Our target is a helix-turn-helix transcriptional regulator from Streptomyces: MPRVPPPDPRLLARRRRIGRRMFAARTHANLTQQWLAEAAGMDRSDYQRIEYGIVSPRLDTLLTLADALGVPLSELVREDDDRPEVPGSGS

Our starting binder is a nanobody: EVQLVESGGGLVQPGRSLTLSCAASGFRFEITLMGWYRQAPGKQRELVAAINSSGAAYADSVKGRFTISRDNAKNSIYLQMNSLRPEDTALYYCAARARSEGIKMYWGQGTQVTVSS

Modelled complex:
């Protein structure tokens, strides 16, 4: 089986930003993780891992979640500034 | 100006039915998500049912008793509430999200549903 190298910190930061956008869209509409997971046809724990940036979802999964949230995919994936997010140095 | 106007609330006995209506107006872009939410005194607002182009979904507490429907021609949604229980007592809000407006939610003023003997 191919080895999976550790994710680039920039890639992780970008994935986590997508998760935070999902969190914002969900909570602004007062939707629970359970409700959104059911609407998207997945377990709540699987949704939670996506929202926290722990796993990288397939494109079709992102499209399904965007539909369930009632937002375009662009709202979840947009990168609005010129600098990528990086982990902070503080704890 | 964007407006969501709920109607159909009232006082009913347990086991009876009510239908709530919500008419949306003033939206410039397609409404992509509409839903019914409720808030009982001292509790947080919770989702009851929501509907989008793919279908409807419900909170566990109302599955099998409540049905959400949408009439796109009237830009309206409805909530058929059957087998009402005292715990369904709450202020019921209509809410909507529109394409190209980010995560913004529009909220109505609410209509009171009271289930009591």
């Amino acid at each position: 089986m191919p080895r999976v190298p550790p994710p680039d910190p920039r890639l992780l930061a970008r994935r986590r930003r997508i998760g935070r956008r999902m969190f914002a869209a969900r909570t602004h509409a007062n939707l629970t993780q359970q409700w959104l997971a059911e609407a998207a046809g997945m377990d709540r724990s699987d949704y939670q891992r996506i929202e926290y940036g722990i796993v990288s979802p397939r494109l079709d999964t992102l499209l399904t979640l965007a539909d369930a949230l009632g937002v375009p995919l662009s709202e979840l994936v947009r990168e609005d500034d010129d600098r990528p997010e990086v982990p902070g140095s503080g704890s | 100006e964007v407006q969501l106007v709920e109607s159909g609330g009232g006082l009913v006995q347990p086991g009876r039915s009510l239908t709530l209506s919500c008419a949306a107006s003033g939206f410039r872009f397609e409404i992509t998500l509409m839903g019914w939410y409720r808030q009982a005194p001292g509790k947080q607002r919770e989702l009851v049912a929501a509907i989008n182009s793919s279908g409807a979904a419900y909170a566990d507490s109302v599955k099998g008793r409540f049905t959400i429907s949408r009439d796109n021609a009237k830009n309206s949604i409805y909530l058929q509430m059957n087998s009402l229980r005292p715990e369904d007592t709450a202020l019921y809000y209509c809410a909507a999200r529109a394409r190209s407006e980010g995560i913004k939610m529009y909220w109505g003023q609410g209509t009171q549903v009271t289930v009591s003997s």

Residues are numbered sequentially along each chain, without an antibody scheme. Every structure and every change in binding we discuss is a computed prediction, not an experimental observation.

The site is made of helices and the loops between them. On one side, target W35 meets binder L47, A50 and A57. Nearby, target E38 forms a salt bridge with binder K63 but also lies close to the like-charged binder D60. On the other side, binder I103 in CDR3 rests against target A24, A25, H28 and E75. Hydrogen bonds to the target's backbone run across the site: binder T32 to target G70, Y37 to A29, N52 to D67, and R97 to A25 and L69.

## Trial 1: Y58G/K104S

We begin with binder swaps Y58G/K104S, and computed binding stays about level, so we keep the starting design. Position 58 in CDR2 only grazes target W35, and position 104 in CDR3 only grazes target H28, before and after. Binder N52 gains contact with target A68, and binder A57 gains a backbone hydrogen bond to target W35, without a clear net benefit.

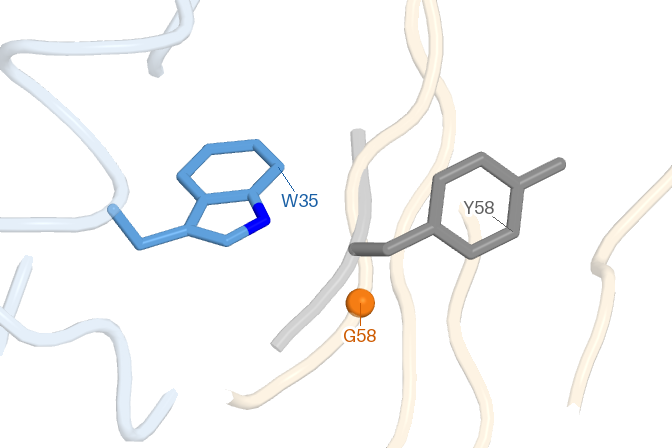
Binder Y58G beside target W35, with the old side chain gray, the new one orange and the target blue. These views use one predicted model apiece and draw its polar contacts as dashes; the description keeps to bonds found in a majority of the models.

## Trial 2: S54A/E101N

With S54A/E101N, computed binding is essentially unchanged, and neither swap is kept. Neither binder position holds a steady contact in either form, which may be why losing a hydroxyl and a charge matters so little.

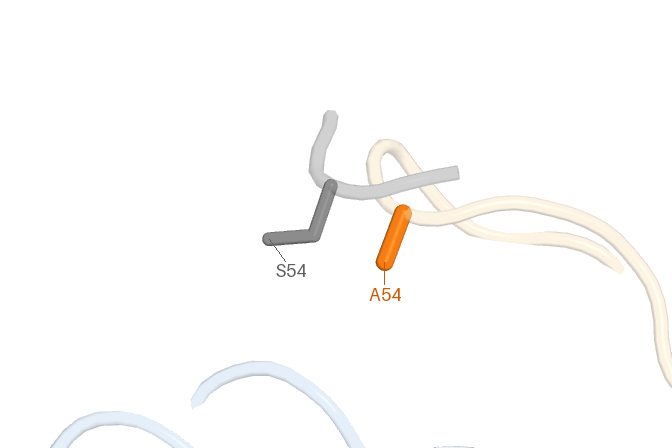
Binder S54A, with no target residue close enough to show.

## Trial 3: Y58M/G102V

Next comes Y58M/G102V, and computed binding goes down, so we set it aside. Originally, binder Y58 brushes target W35, and binder G102 brushes target V71 and E75. The variant cannot be placed reliably. Valine may restrict a CDR3 shape that glycine allows, but we cannot separate that from the methionine swap.

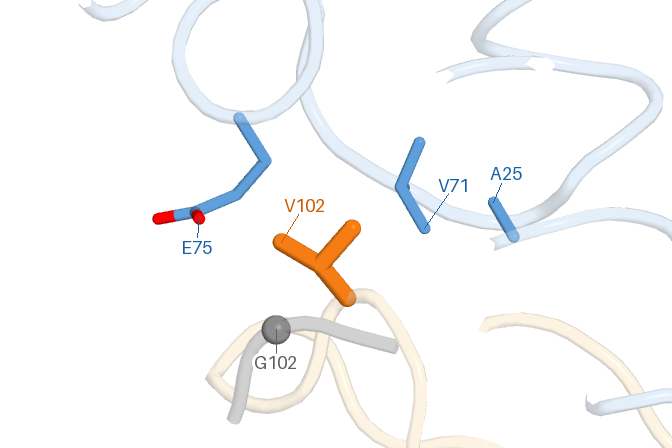
Binder G102V near target A25, V71 and E75.

## Trial 4: R28S/I103L

The pair R28S/I103L leaves computed binding about where it was, and the starting design stands. Binder position 28 in CDR1 has no lasting contact either way. Leucine at 103 meets the same target residues as isoleucine, as we might expect from hydrophobic side chains of equal size.

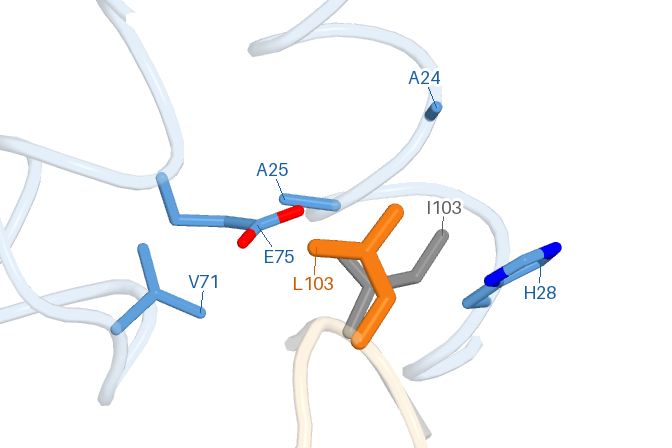
Binder I103L among target A24, A25, H28, V71 and E75.

## Trial 5: R99A/I103F

Now we try R99A/I103F. Computed binding goes up, and this becomes the best design so far. Binder F103 keeps the contacts with target A24, A25, H28 and E75 and also reaches R21, V71 and L76. The broad aromatic ring plausibly covers this patch more fully. Binder position 99 has no steady contact before or after, though removing its charge could also contribute.

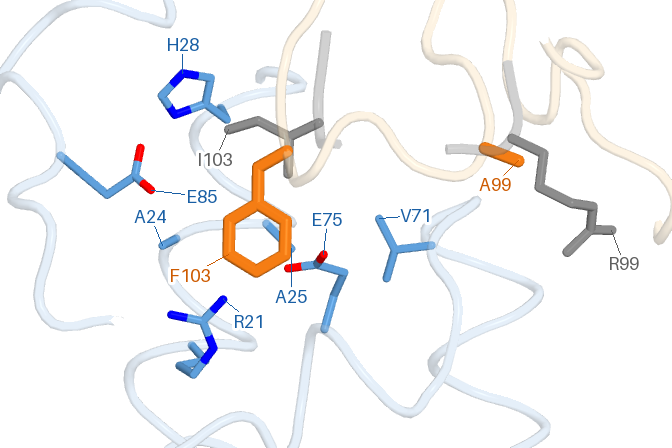
Binder I103F and R99A, with target residues including R21, H28, V71 and E75.

## Trial 6: A57I/Y58F

After A57I/Y58F, computed binding holds about steady, and we keep neither swap. Binder I57 still lies against target W35 and now reaches A39, but the backbone hydrogen bond to W35 is lost, so the changes may cancel. Binder F58 skims W35 much as tyrosine does.

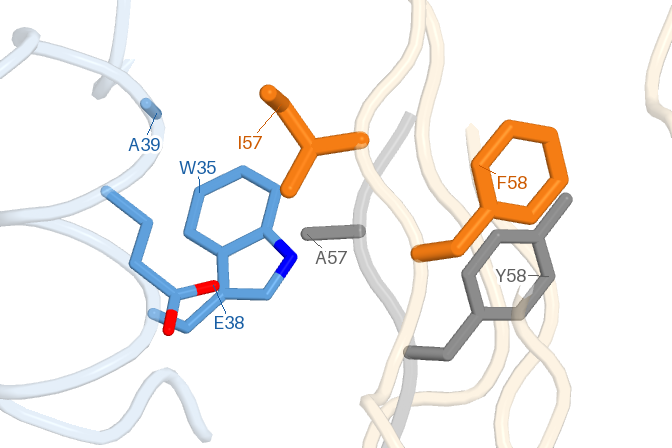
Binder A57I and Y58F near target W35, E38 and A39.

## Trial 7: T32D/R97K

With T32D/R97K, computed binding goes down sharply, and both swaps are discarded. Before the change, binder T32 hydrogen-bonds to the backbone of target G70, while binder R97 bonds to the backbone of A25 and L69 and lies along G70 and V71. The variant has no dependable placement. Lysine keeps the charge but lacks arginine's forked group of hydrogen-bond donors, and aspartate is a poor partner for a backbone carbonyl. Either could be responsible.

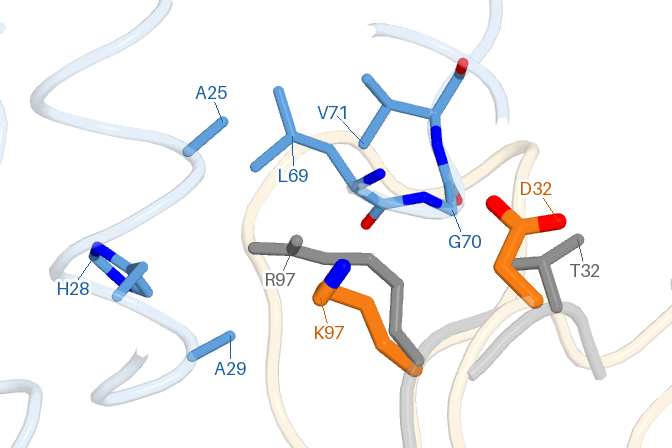
Binder R97K and T32D laid onto the earlier design's pose, near target A25, L69, G70 and V71.

## Trial 8: A50I/K104T

The swaps A50I/K104T make little difference to computed binding and are not carried forward. Binder I50 meets target W35 as alanine does, and position 104 stays out of steady contact. Binder L33 picks up contacts with target L69 and G70, so added contact alone need not bring a predicted gain.

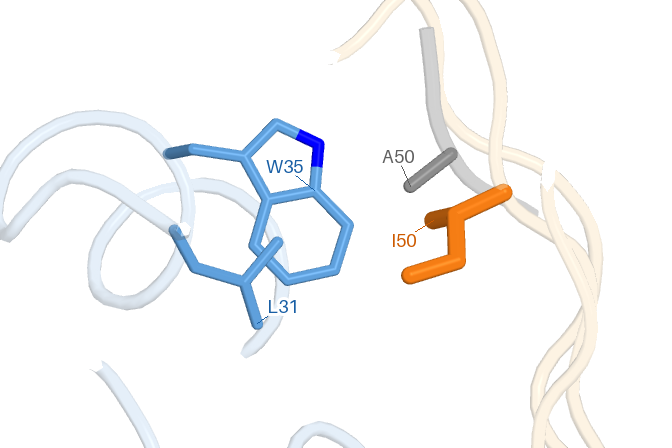
Binder A50I beside target L31 and W35.

## Trial 9: N52Y/R97Y

When we make N52Y/R97Y, computed binding goes far down, so the best design so far stands. In that design, binder N52 hydrogen-bonds to the backbone of target A68, and binder R97 bridges A25 and L69. How the variant sits is uncertain, but bulky, rigid tyrosines probably cannot reproduce that geometry.

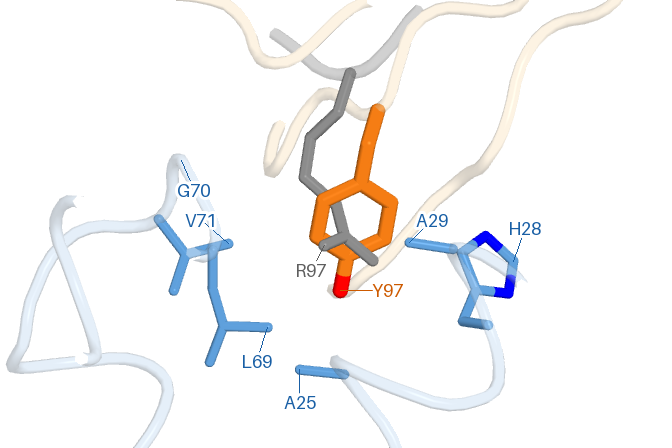
Binder R97Y near target A25, H28, A29 and L69 to V71.

## Trial 10: A57V/R97I

For A57V/R97I, computed binding goes down steeply, and the pair is dropped. No trustworthy complex emerges. Isoleucine's side chain cannot form binder R97's hydrogen bonds, and valine at 57 might disturb the contact with target W35. Since position 57 tolerates isoleucine in trial 6, losing the arginine is the likelier cause, although it is never swapped alone.

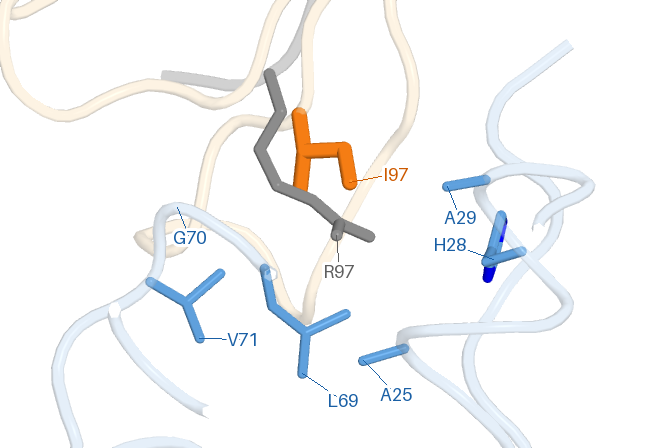
Binder R97I near target A25, H28, A29 and L69 to V71.

## Trial 11: N52T/A57S

We turn to N52T/A57S, and computed binding goes up, so both swaps stay. Binder T52 hydrogen-bonds to the backbone of target D67, where asparagine bonded to A68. Binder S57 preserves alanine's contact and backbone hydrogen bond with target W35. The shorter threonine may suit this helix end better, but the serine could share the credit.

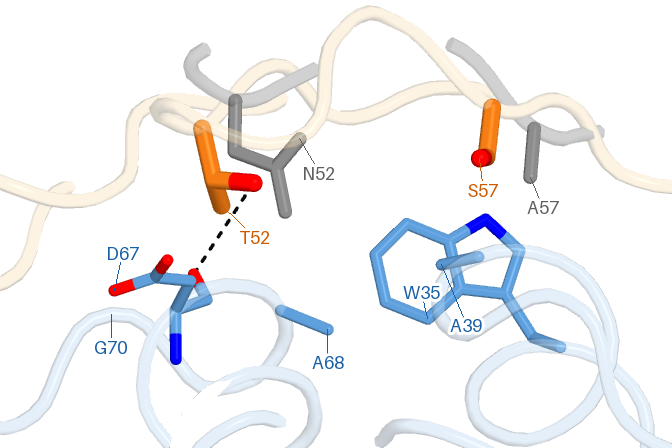
Binder N52T and A57S, with target residues including W35, D67 and A68.

## Trial 12: T52N/F103I

The pair T52N/F103I sends computed binding down a long way, and we retain T52 and F103. Binder N52 bonds to the backbone of both target D67 and A68, while I103 gives up target R21, V71 and L76. Because position 52 is still hydrogen-bonded, the missing ring looks like the larger loss, though these reversions come together.

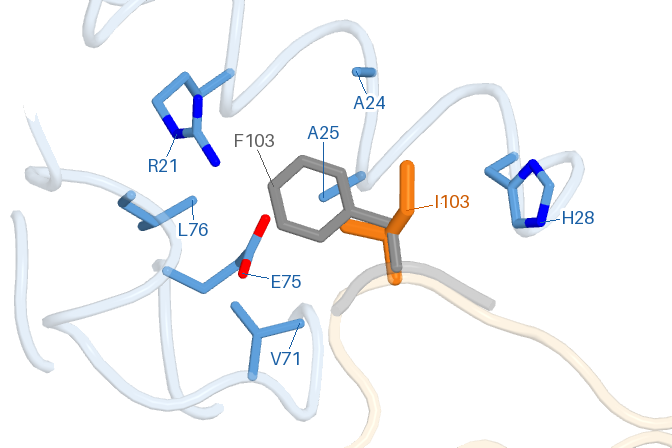
Binder F103I among target R21, A24, A25, H28, V71, E75 and L76.

## Trial 13: T32L/S53R/S54V

With T32L/S53R/S54V, computed binding goes up, giving a new best design so far. Binder L32 in CDR1 trades the hydrogen bond to target G70 for nonpolar contact along G70, V71 and P72. In CDR2, the serines hardly reach the target, whereas R53 forms a salt bridge with target D67 and V54 nestles against A39, D67 and A68.

Their neighbors adjust too: binder T52 gains contact with target A68, and binder R97 exchanges its packing against target G70 for a hydrogen bond to that backbone. Charge pairing and added burial may both help, but no single swap is isolated.

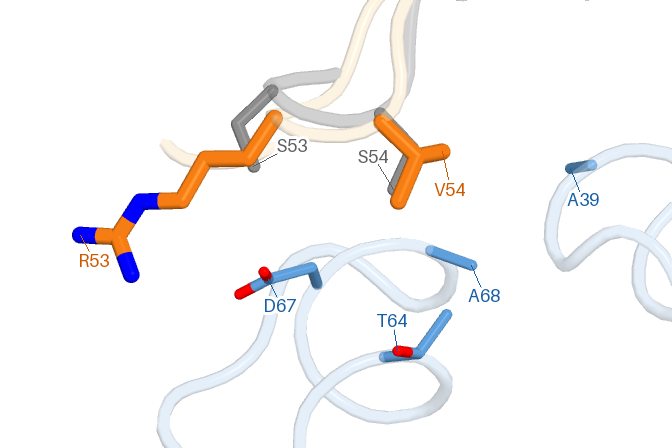
Binder S54V and S53R facing target A39, T64, D67 and A68.

## Trial 14: F29S/K104R

Then comes F29S/K104R. Computed binding goes up, and both swaps are carried forward. Neither binder position touches the target steadily, before or after, so the contacts do not explain this gain.

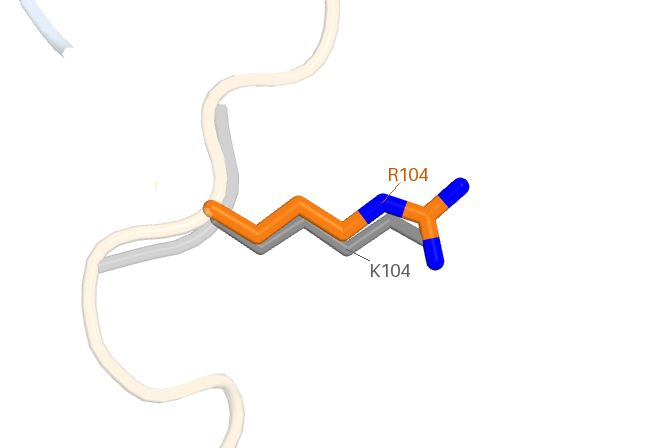
Binder K104R, with no target residue near enough to draw.

## Trial 15: A59V/M105V

Under A59V/M105V, computed binding is much the same, and we adopt neither swap. Binder position 59 remains at the fringe of target W35, and V105 meets target A29 as methionine does. Binder R97 adds contact with target A25. A smaller hydrophobic residue seems adequate at 105.

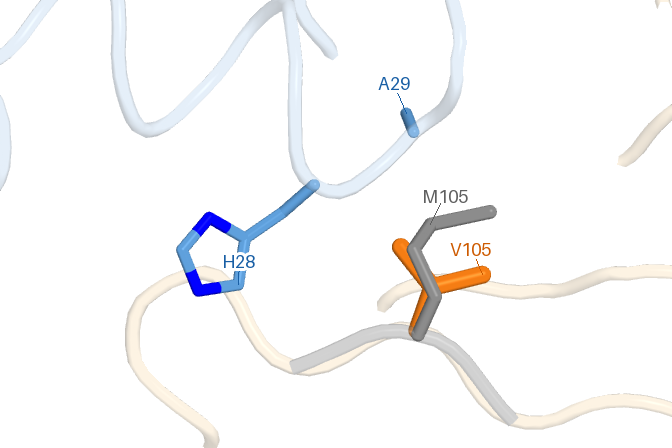
Binder M105V beside target H28 and A29.

## Trial 16: A99M/M105F

Making A99M/M105F takes computed binding down, so the pair is left out. Binder F105 reaches target H28 as well as A29, while position 99 still only brushes target P72. Meanwhile, binder L32 loses its contact with P72. The added bulk in CDR3 may nudge the neighboring loop out of place.

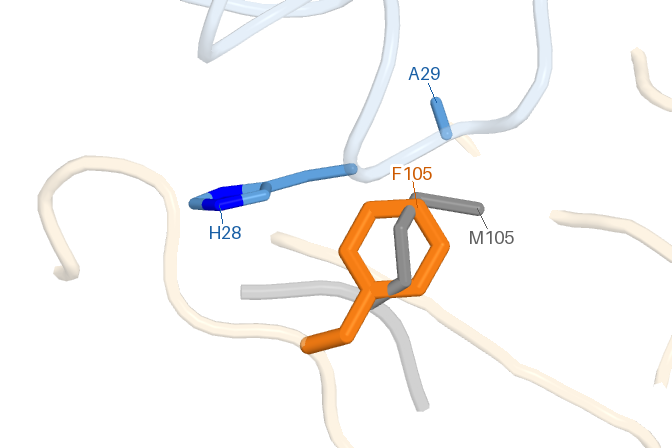
Binder M105F beside target H28 and A29.

## Trial 17: T52A/Y58M

With T52A/Y58M, computed binding goes down, and the best design so far is unchanged. Binder A52 still touches target A68 but has no hydroxyl to bond to the backbone of D67. Binder L32 also loses target P72, and binder V54 loses target A39. The missing hydrogen bond is a plausible cause. Binder M58 only skims target W35 and E38, yet both variants carrying it fare worse, so we cannot rule it out.

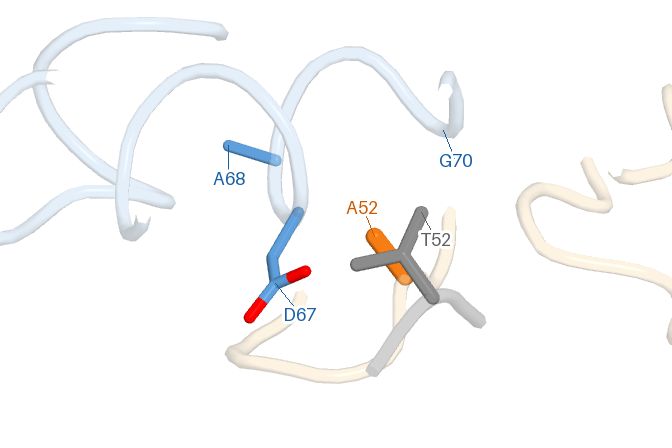
Binder T52A near target D67, A68 and G70.

## What the predictions favor

The overall best design comes from trial 14 and carries F29S/T32L/N52T/S53R/S54V/A57S/R99A/I103F/K104R. Its computed binding is far above the starting design's, and its interface is predicted with confidence.

Here is its sequence: EVQLVESGGGLVQPGRSLTLSCAASGFRSEILLMGWYRQAPGKQRELVAAITRVGASYADSVKGRFTISRDNAKNSIYLQMNSLRPEDTALYYCAARAASEGFRMYWGQGTQVTVSS

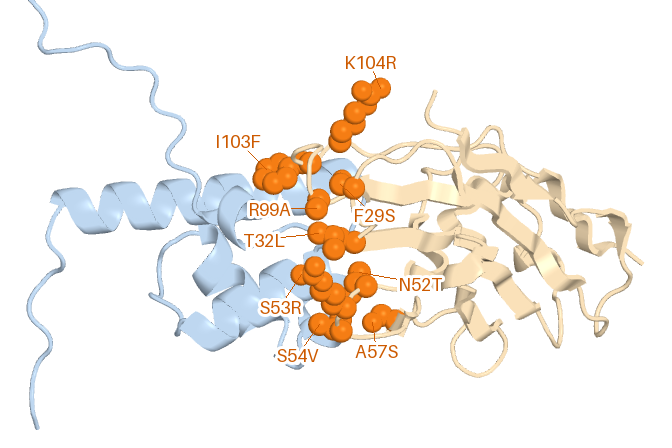
The final complex, with the target pale blue, the binder pale orange and the changed side chains as orange spheres.

So what does this target want? In CDR3, the predictions favor arginine at binder position 97, bridging the backbone of target A25 and L69, and phenylalanine at 103, covering the patch from R21 and H28 across to V71 and L76. Around target D67 and A68, they favor a small hydrogen-bonding residue at binder 52, a positive charge at 53 and a compact hydrophobic residue at 54, together with leucine at 32 along target G70 to P72. These preferences all come from combined swaps.

Supporting them are binder Y37 on target A29, binder K63 on target E38, and binder L47 with small residues at 50 and 57 around target W35, where extra bulk brings no clear predicted gain. The predictions argue against replacing binder R97, even with lysine, shrinking F103 or removing the hydroxyl at 52. More tentatively, they favor keeping glycine at 102 and avoiding methionine at 58 and added bulk at 99 and 105.